# Mutating an antibody Fv against a bacterial resolvase domain

The target is a bacterial resolvase domain: MARIGYARVSSVGQSLGTQIAKLAACDKIYQETQSGTTAKRPQLAACLEYLREGDTLVVTRLDRLARSTYHLCQIAAELTRKQVDLHVLDQQINTHDATGRLVFHMLGAIAQFETELRAERQMDGIRLGSRLWET

The starting Fv, with heavy (H:) and light (L:) chains each numbered sequentially: VH: QVQLVQSGAEVKKPGSSVKVSCKASGGTLYIYKVSWVRQAPGQGLEWMGRIIPAAGEINYAQKFQGRVTITADESTSTAYMELSSLRSEDTAVYYCASHGPPIVGGVDGINIWGQGTMVTVSS VL: DIQMTQSPSSLSASVGDRVTITCRASQGISRLTAWYQQKPGKAPKLLIYDINKLQTGVPSRFSGSGSGTDFTFTISSLQPEDIATYYCQQHYNGVLTFGGGTKVEIK

Structure prediction before any mutation:
Amino acid sequence: MARIGYARVSSVGQSLGTQIAKLAACDKIYQETQSGTTAKRPQLAACLEYLREGDTLVVTRLDRLARSTYHLCQIAAELTRKQVDLHVLDQQINTHDATGRLVFHMLGAIAQFETELRAERQMDGIRLGSRLWET
Amino acid sequence: QVQLVQSGAEVKKPGSSVKVSCKASGGTLYIYKVSWVRQAPGQGLEWMGRIIPAAGEINYAQKFQGRVTITADESTSTAYMELSSLRSEDTAVYYCASHGPPIVGGVDGINIWGQGTMVTVSS
Amino acid sequence: DIQMTQSPSSLSASVGDRVTITCRASQGISRLTAWYQQKPGKAPKLLIYDINKLQTGVPSRFSGSGSGTDFTFTISSLQPEDIATYYCQQHYNGVLTFGGGTKVEIK
Repeated sequence: MARIGYARVSSVGQSLGTQIAKLAACDKIYQETQSGTTAKRPQLAACLEYLREGDTLVVTRLDRLARSTYHLCQIAAELTRKQVDLHVLDQQINTHDATGRLVFHMLGAIAQFETELRAERQMDGIRLGSRLWET
Repeated sequence: QVQLVQSGAEVKKPGSSVKVSCKASGGTLYIYKVSWVRQAPGQGLEWMGRIIPAAGEINYAQKFQGRVTITADESTSTAYMELSSLRSEDTAVYYCASHGPPIVGGVDGINIWGQGTMVTVSS
Repeated sequence: DIQMTQSPSSLSASVGDRVTITCRASQGISRLTAWYQQKPGKAPKLLIYDINKLQTGVPSRFSGSGSGTDFTFTISSLQPEDIATYYCQQHYNGVLTFGGGTKVEIK
């Protein structure tokens, strides 16, 4: 079982060294050096693909994983599906304890609710033309 | 770029302790993982334990639990391994070895080795 | 701690031969299997990490593969400079374990 880190730095003024130091215990670290305005995250996608059952994804803060509640919930749903734990170092979220598991289950439930809501909108004939812009 | 320089050879009596140092030059040990590996004459490699200074994490091989103590001094970029209750079968070359943070695209095996420290235990 | 069973303990082959060394873990699988070469009087040298990734400067005749508890190291065409002892190493839950080593010689 591996501890897999994900680090994201903005292109301006942030020290990669600080996040990397906090992730020093990880067995592998995926990092992105993208600006805060781009939606593309190829290293996050590679990280999520690499994760397997029993691994732990480690980040310093939740805002390194996602910029929106919706995206965070989608990531949480993916981790739940893969049986991958989450550890957020600076925010005291760890799915190895009951509080962390509660947070994780809530994120998964929100993702499922959003999926059902989108299905209802499509059944009503409503166009969801802005969803690509939310990322 | 980081090089590991170990303290010199030691001759010890059974029942005593030995403390081997491992100093990083050309960089810092803070974000590195530092392992101690020994090799008795004519024998294979034996991992003893590891410290990750930035995380405050220390792991020991079960065989050495209770006899080995691994520490690091971040201000001097030096790791230490102390082995107590020495026996003649503890005669070996002791290596410190490390690698930096395993960032994808970088090396994440043990790629930096000290020169080794011969510890001889004899009456 | 994991036991690593490395085989064979020694082998002898001709220049140009394919050489295969195996390593079996007693339990648990890490994707962090590594292979090392050690020549007499020298510290070990990393050849392969993450099961199958070549360290910089390592000739392409060296390769690694494996999954589950079984891992394989291959020299596709043995060269005279490959005389050495080879070790597998696995990492699991913060604990590292080396195999017993395989001494490779030329006939």

All structures and binding effects described here were predicted by computation, and none was measured.

## L:Ile29Asn

The first mutant, L:Ile29Asn, left predicted affinity about the same. The isoleucine in CDR-L1 had no consistent contact with the target, and the asparagine only grazed target Arg52. A polar group at the rim apparently added little, and the starting design remained the running best.

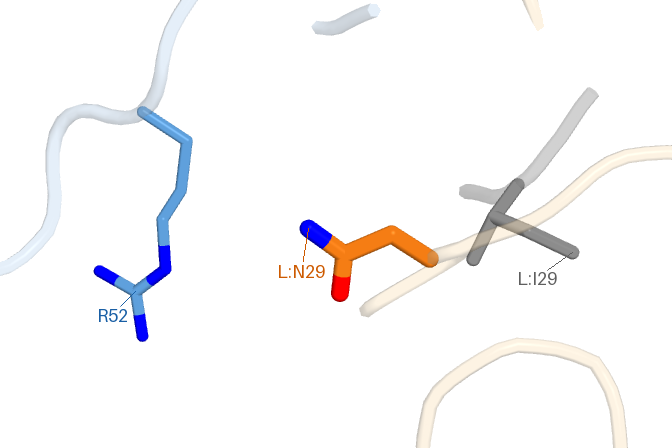
L:Ile29Asn near target Arg52, with the old side chain in gray, the new one in orange and target residues in blue. These views use one predicted model apiece and draw its polar contacts as dashes; the text counts only contacts that most of the models share.

## L:Ser30Asn

At the next position, L:Ser30Asn was predicted to bind about as well as the running best. The serine had no steady partner, and the longer asparagine reached just far enough to brush target Arg52. The mutation was not kept.

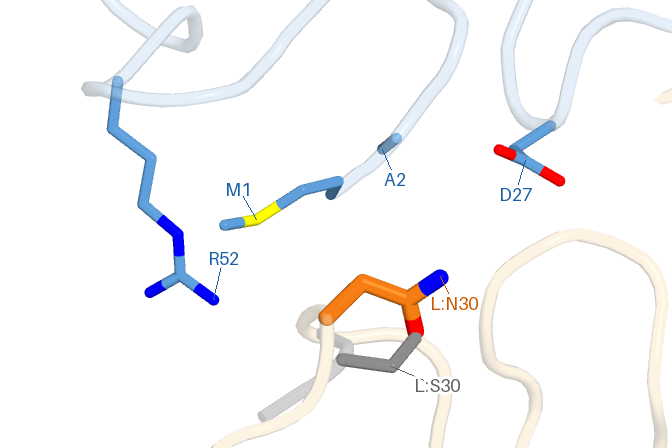
L:Ser30Asn with target Met1, Ala2, Asp27 and Arg52.

## L:Arg31Asp

The charge reversal L:Arg31Asp in CDR-L1 was predicted to bind better. The arginine had formed a salt bridge with target Asp55 and a hydrogen bond to the backbone of target Tyr50. It had also packed against target Tyr50 and Arg52, which placed two positive charges close together.

The aspartate still packed against and hydrogen-bonded to target Tyr50, but made its salt bridge with target Lys28. Trading one salt bridge for another while removing a repulsion probably explained the gain, since an acid suits a site flanked by lysine and arginine. This mutant became the running best.

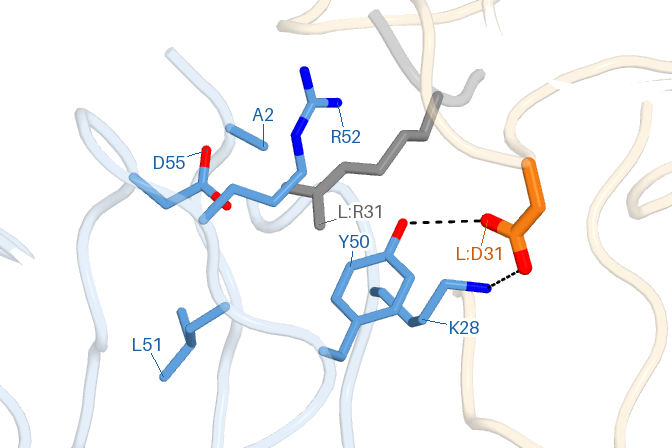
L:Arg31Asp with target Lys28, Tyr50, Arg52 and Asp55.

## H:Pro102Lys

H:Pro102Lys, in CDR-H3, was predicted to destabilize the complex severely. The proline had rested against target Asp27, Lys28 and Ile29, and its backbone had hydrogen-bonded to that of Ile29, a strand residue. Lysine preserved this bond but packed only on target Lys28, and the salt bridge from L:Asp50 to that residue disappeared. Losing the compact ring and adding positive charge beside a lysine may both have hurt. The mutation was discarded.

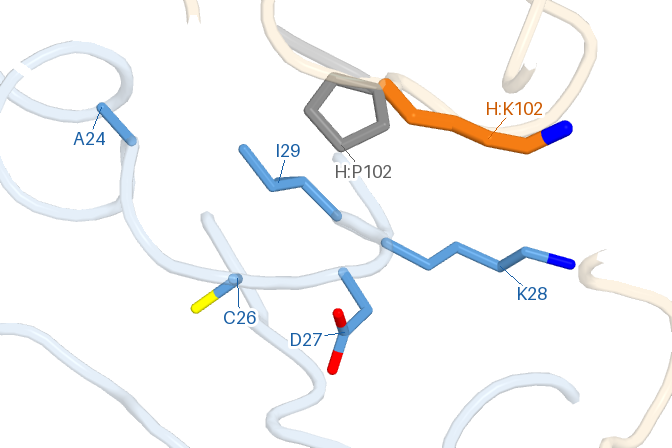
H:Pro102Lys with target Asp27, Lys28 and Ile29.

## H:Ile31Pro

With H:Ile31Pro, the modelled interface neither improved nor deteriorated appreciably. The CDR-H1 isoleucine had leaned on Ala21 in a target helix, whereas the proline leaned on target Leu16. H:Tyr30 took over the contact with target Ala21, and L:Ser30 gained a hydrogen bond to target Tyr50. One nonpolar contact seemed to substitute for another, and the running best was unchanged.

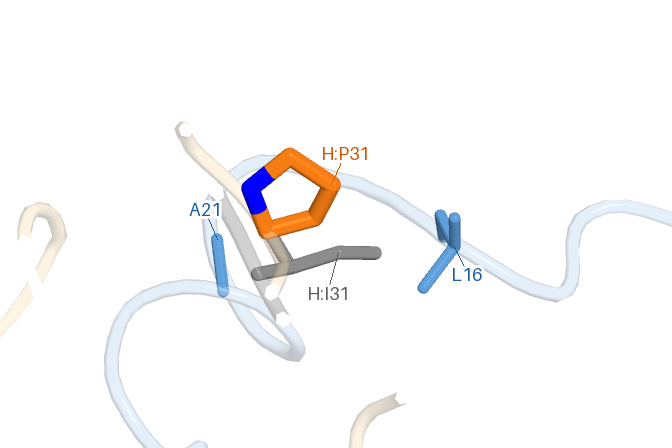
H:Ile31Pro with target Leu16 and Ala21.

## L:Asp31Gln

Predicted affinity decreased when L:Asp31Gln replaced the recently introduced acid with a neutral amide. Glutamine still hydrogen-bonded to target Tyr50, but lost the packing there and the salt bridge to target Lys28. The binder also shifted on the target. H:Tyr30 came to lie against target Ala21, while the L:Asp50 salt bridge to target Lys28 broke, as did hydrogen bonds from H:Lys33 and L:Tyr92 to the backbone of target Cys26 and Met1, respectively.

Together with the arginine comparison, this suggested that the negative charge itself was useful, beyond simply removing a positive one. L:Asp31 stayed.

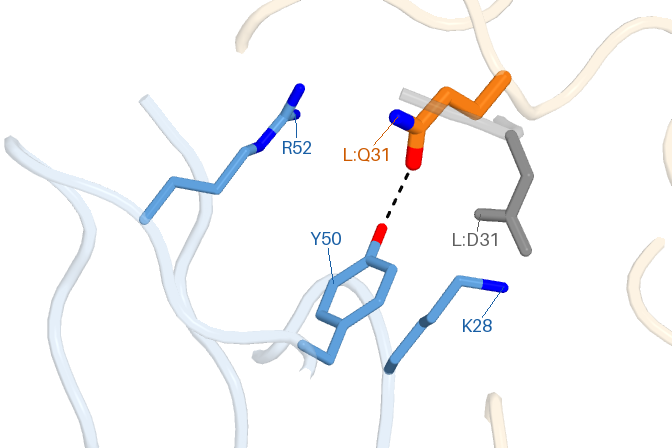
L:Asp31Gln with target Lys28, Tyr50 and Arg52.

## H:Glu57Asp

Shortening a CDR-H2 acid through H:Glu57Asp made little difference to predicted binding. The glutamate's salt bridge to target Arg3 was lost, and the aspartate only skimmed target Ala25. However, H:Arg50 no longer sat close to target Arg3, so a repulsion vanished along with the attraction and may have offset it.

The light chain also exchanged contacts, gaining them with target Tyr50 and Lys28 and losing them with target Met1 and Asp27. The glutamate was retained.

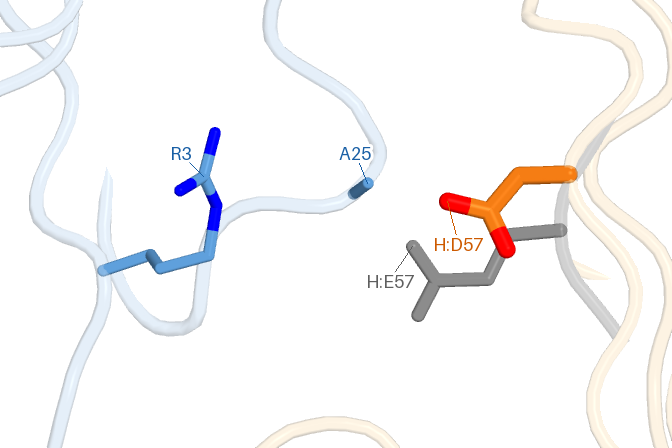
H:Glu57Asp with target Arg3 and Ala25.

## H:Pro101Asn

H:Pro101Asn was predicted to bind far worse and was set aside. Both residues packed against Ile20 in a target helix, so that contact alone did not explain the drop. Elsewhere, H:Ile31 left target Ala21, H:Lys33 moved its hydrogen bond from the backbone of target Cys26 to that of Ala24, and L:Ser30 bonded to target Tyr50. Proline restricts backbone motion and may have held CDR-H3 in shape. A polar amide is also a less natural partner for isoleucine.

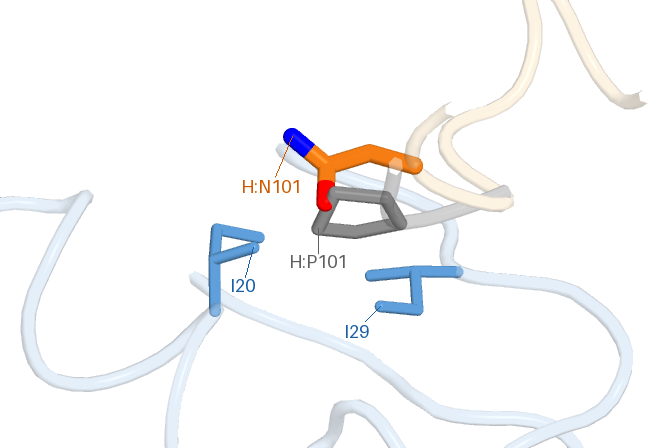
H:Pro101Asn with target Ile20 and Ile29.

## L:Tyr92Asn

The modelled interface deteriorated with L:Tyr92Asn in CDR-L3. The tyrosine had packed over target Met1 and Ala2 and hydrogen-bonded to the Met1 backbone. Asparagine made only glancing contact with those residues and with target Asp27 and Arg52. The small polar side chain probably covered the target's N-terminus too poorly, and the tyrosine remained.

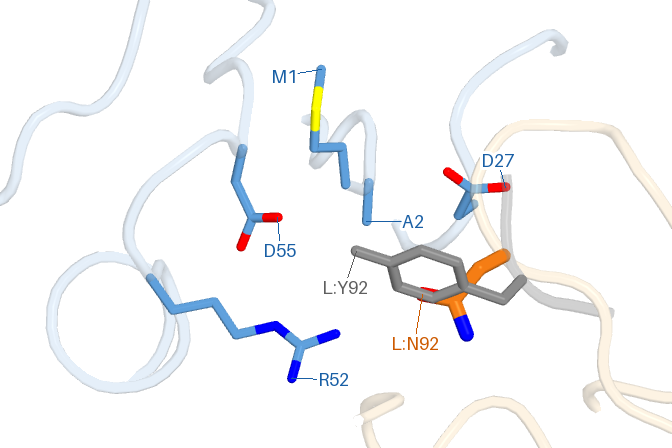
L:Tyr92Asn with target Met1, Ala2, Asp27 and Arg52.

## H:Ile103Tyr

Predicted affinity decreased sharply with H:Ile103Tyr, which was rejected. Like the isoleucine, the tyrosine packed against target Ile20 and Gln31, so the contacts offered no clear explanation. One possibility was that this part of CDR-H3, lying between a target helix and strand, accommodated a branched aliphatic group better than a broad, rigid ring.

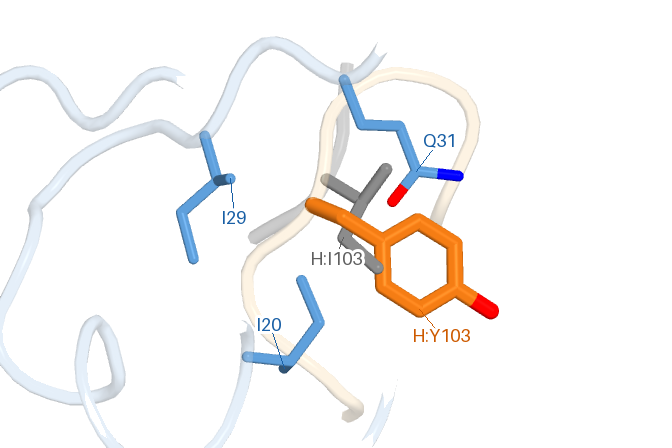
H:Ile103Tyr with target Ile20, Ile29 and Gln31.

## L:Leu32Ala

Trimming a CDR-L1 side chain with L:Leu32Ala was predicted to destabilize the complex. Leucine had packed against target Asp27, while alanine had no lasting contact. A new hydrogen bond from L:Ser30 to target Tyr50 was evidently not enough to compensate. The leucine probably filled useful space, even though its partner was charged, and it was kept.

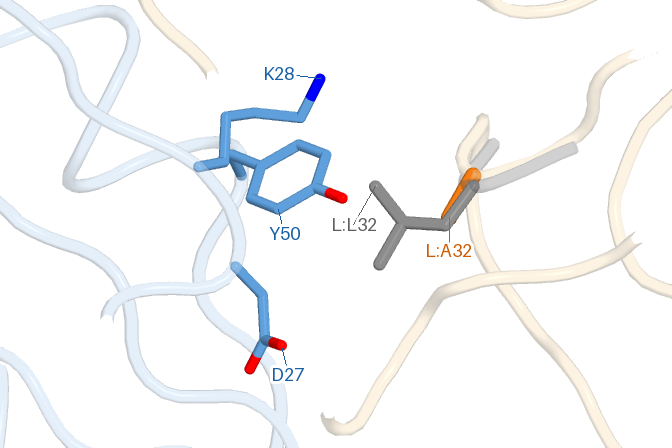
L:Leu32Ala with target Asp27, Lys28 and Tyr50.

## H:Val104Thr

H:Val104Thr, a swap between CDR-H3 residues of similar shape, was predicted to bind worse. Threonine preserved the valine's packing on target Lys28 and Tyr30 and its backbone hydrogen bond with target Ile29. It even added hydrogen bonds to the Ile29 backbone and to target Gln43.

More hydrogen bonds thus did not mean higher predicted affinity. A hydroxyl must give up bound water on entering an interface, and the new bonds may not have repaid that cost or the loss of a methyl group. The valine stayed.

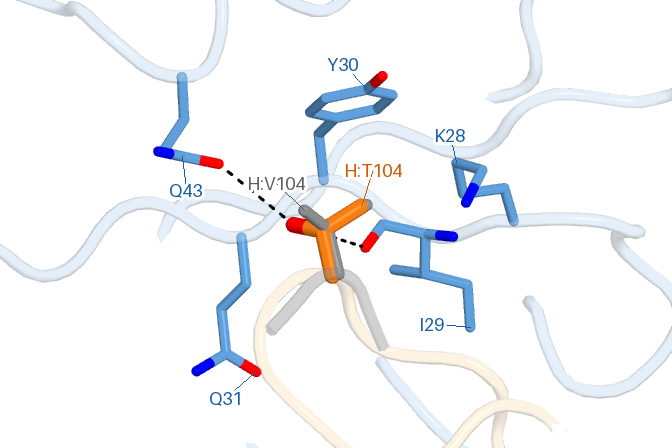
H:Val104Thr with target Lys28, Ile29, Tyr30 and Gln43.

## H:Lys33Gln

Predicted affinity increased with H:Lys33Gln in CDR-H1. The lysine had packed on target Ala25 and hydrogen-bonded to the backbone of target Cys26, whereas glutamine made only light contact with target Ala24 and Cys26.

These sparser contacts did not account for the gain. Lysine had no salt bridge to the target here, so a neutral amide may have been cheaper to shield from water against this loop. The mutation joined L:Arg31Asp in the running best.

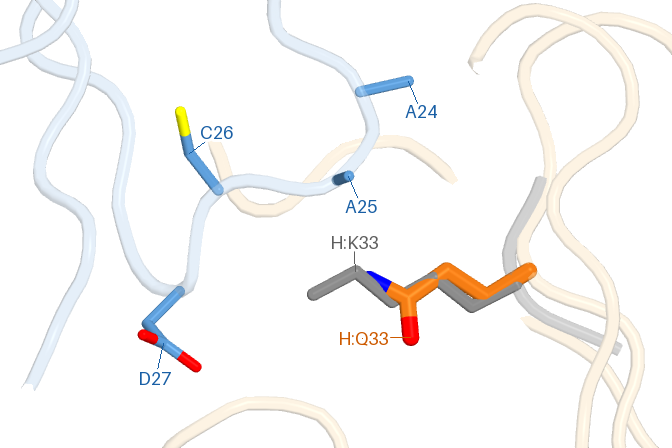
H:Lys33Gln with target Ala24, Ala25 and Cys26.

## L:Tyr92Val

L:Tyr92Val was predicted to bind about as well as the new running best and was not adopted. Valine kept the packing on target Met1 and Ala2 but lost the tyrosine's hydrogen bonds to their backbone. Elsewhere, H:Gln33 bonded to the backbone of target Ala24, L:Asn93 bonded to target Arg3, and H:Asp108 formed a salt bridge with target Lys28.

Set beside the asparagine mutant, this suggested that nonpolar packing mattered more here than the hydrogen bonds, although the gains elsewhere may have masked a cost.

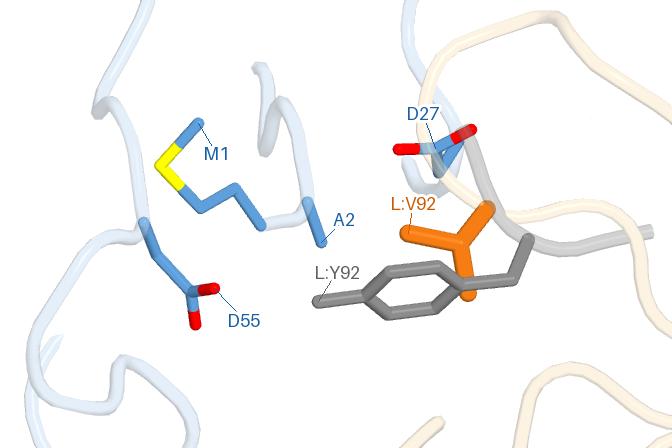
L:Tyr92Val with target Met1, Ala2 and Asp27.

## H:Pro102Phe

The modelled interface deteriorated greatly with H:Pro102Phe, and the proline was retained. Phenylalanine kept the backbone hydrogen bond with target Ile29 but none of the packing on target Asp27, Lys28 and Ile29. H:Gln33 and H:Pro101 gained contacts with target Ala24, while H:Ile31 left target Ala21 and L:Tyr92 lost its bond to the target Ala2 backbone.

Both a charged and a hydrophobic replacement had now fared badly, pointing to proline's compact shape and constrained backbone as the likely requirement.

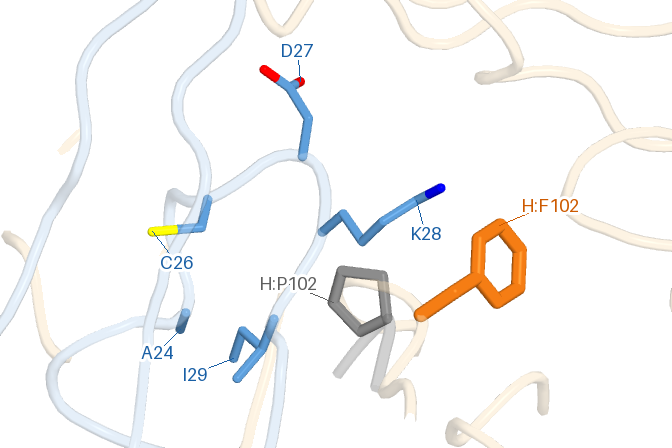
H:Pro102Phe with target Asp27, Lys28 and Ile29.

## H:Val104Phe

H:Val104Phe was predicted to bind much worse and was dropped. The valine had fitted against target Lys28 and Tyr30 while pairing its backbone with target Ile29. The mutant could not be placed reliably on the target, so its contacts were unknown. The ring may have been too bulky, which, along with the threonine result, suggested a site suited to a small nonpolar residue.

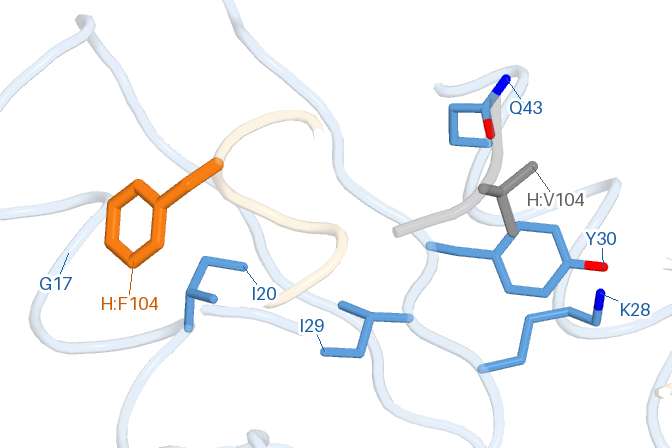
H:Val104Phe, overlaid on the earlier design's pose, with target Ile20, Lys28, Ile29, Tyr30 and Gln43.

## H:Lys33Gln/L:Arg31Asp and what the target wants

The best design overall was H:Lys33Gln/L:Arg31Asp. It was predicted to bind far better than the starting Fv, and its interface was modelled with confidence.

Its sequence: VH: QVQLVQSGAEVKKPGSSVKVSCKASGGTLYIYQVSWVRQAPGQGLEWMGRIIPAAGEINYAQKFQGRVTITADESTSTAYMELSSLRSEDTAVYYCASHGPPIVGGVDGINIWGQGTMVTVSS VL: DIQMTQSPSSLSASVGDRVTITCRASQGISDLTAWYQQKPGKAPKLLIYDINKLQTGVPSRFSGSGSGTDFTFTISSLQPEDIATYYCQQHYNGVLTFGGGTKVEIK

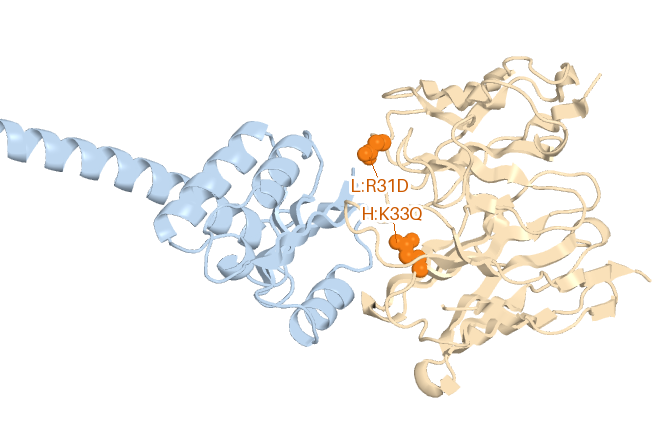
The whole final complex, with the target in pale blue, the binder in pale orange and the H:Lys33Gln/L:Arg31Asp side chains as orange spheres.

The predictions favored a closely fitted, nonpolar CDR-H3 as the core of the interface. H:Pro101 and H:Ile103 covered target Ile20, while H:Pro102 and H:Val104 packed along target Asp27 to Tyr30 and hydrogen-bonded to the Ile29 backbone. Every replacement tried in this stretch lowered predicted affinity, arguing against aromatic bulk, added polarity or loss of the prolines.

Around that core, the predictions favored an acid at L:31, joining L:Asp50 at target Lys28, and neutral glutamine over lysine at H:33. They also favored leucine over alanine at L:32, against target Asp27, and a side chain at L:92 that could pack on target Met1 and Ala2, such as tyrosine or valine. L:29, L:30, H:31 and H:57 each tolerated the one substitution tried, without benefit. The models argued against placing positive charge near target Lys28 and Arg52, and against trading snug nonpolar packing for extra hydrogen bonds.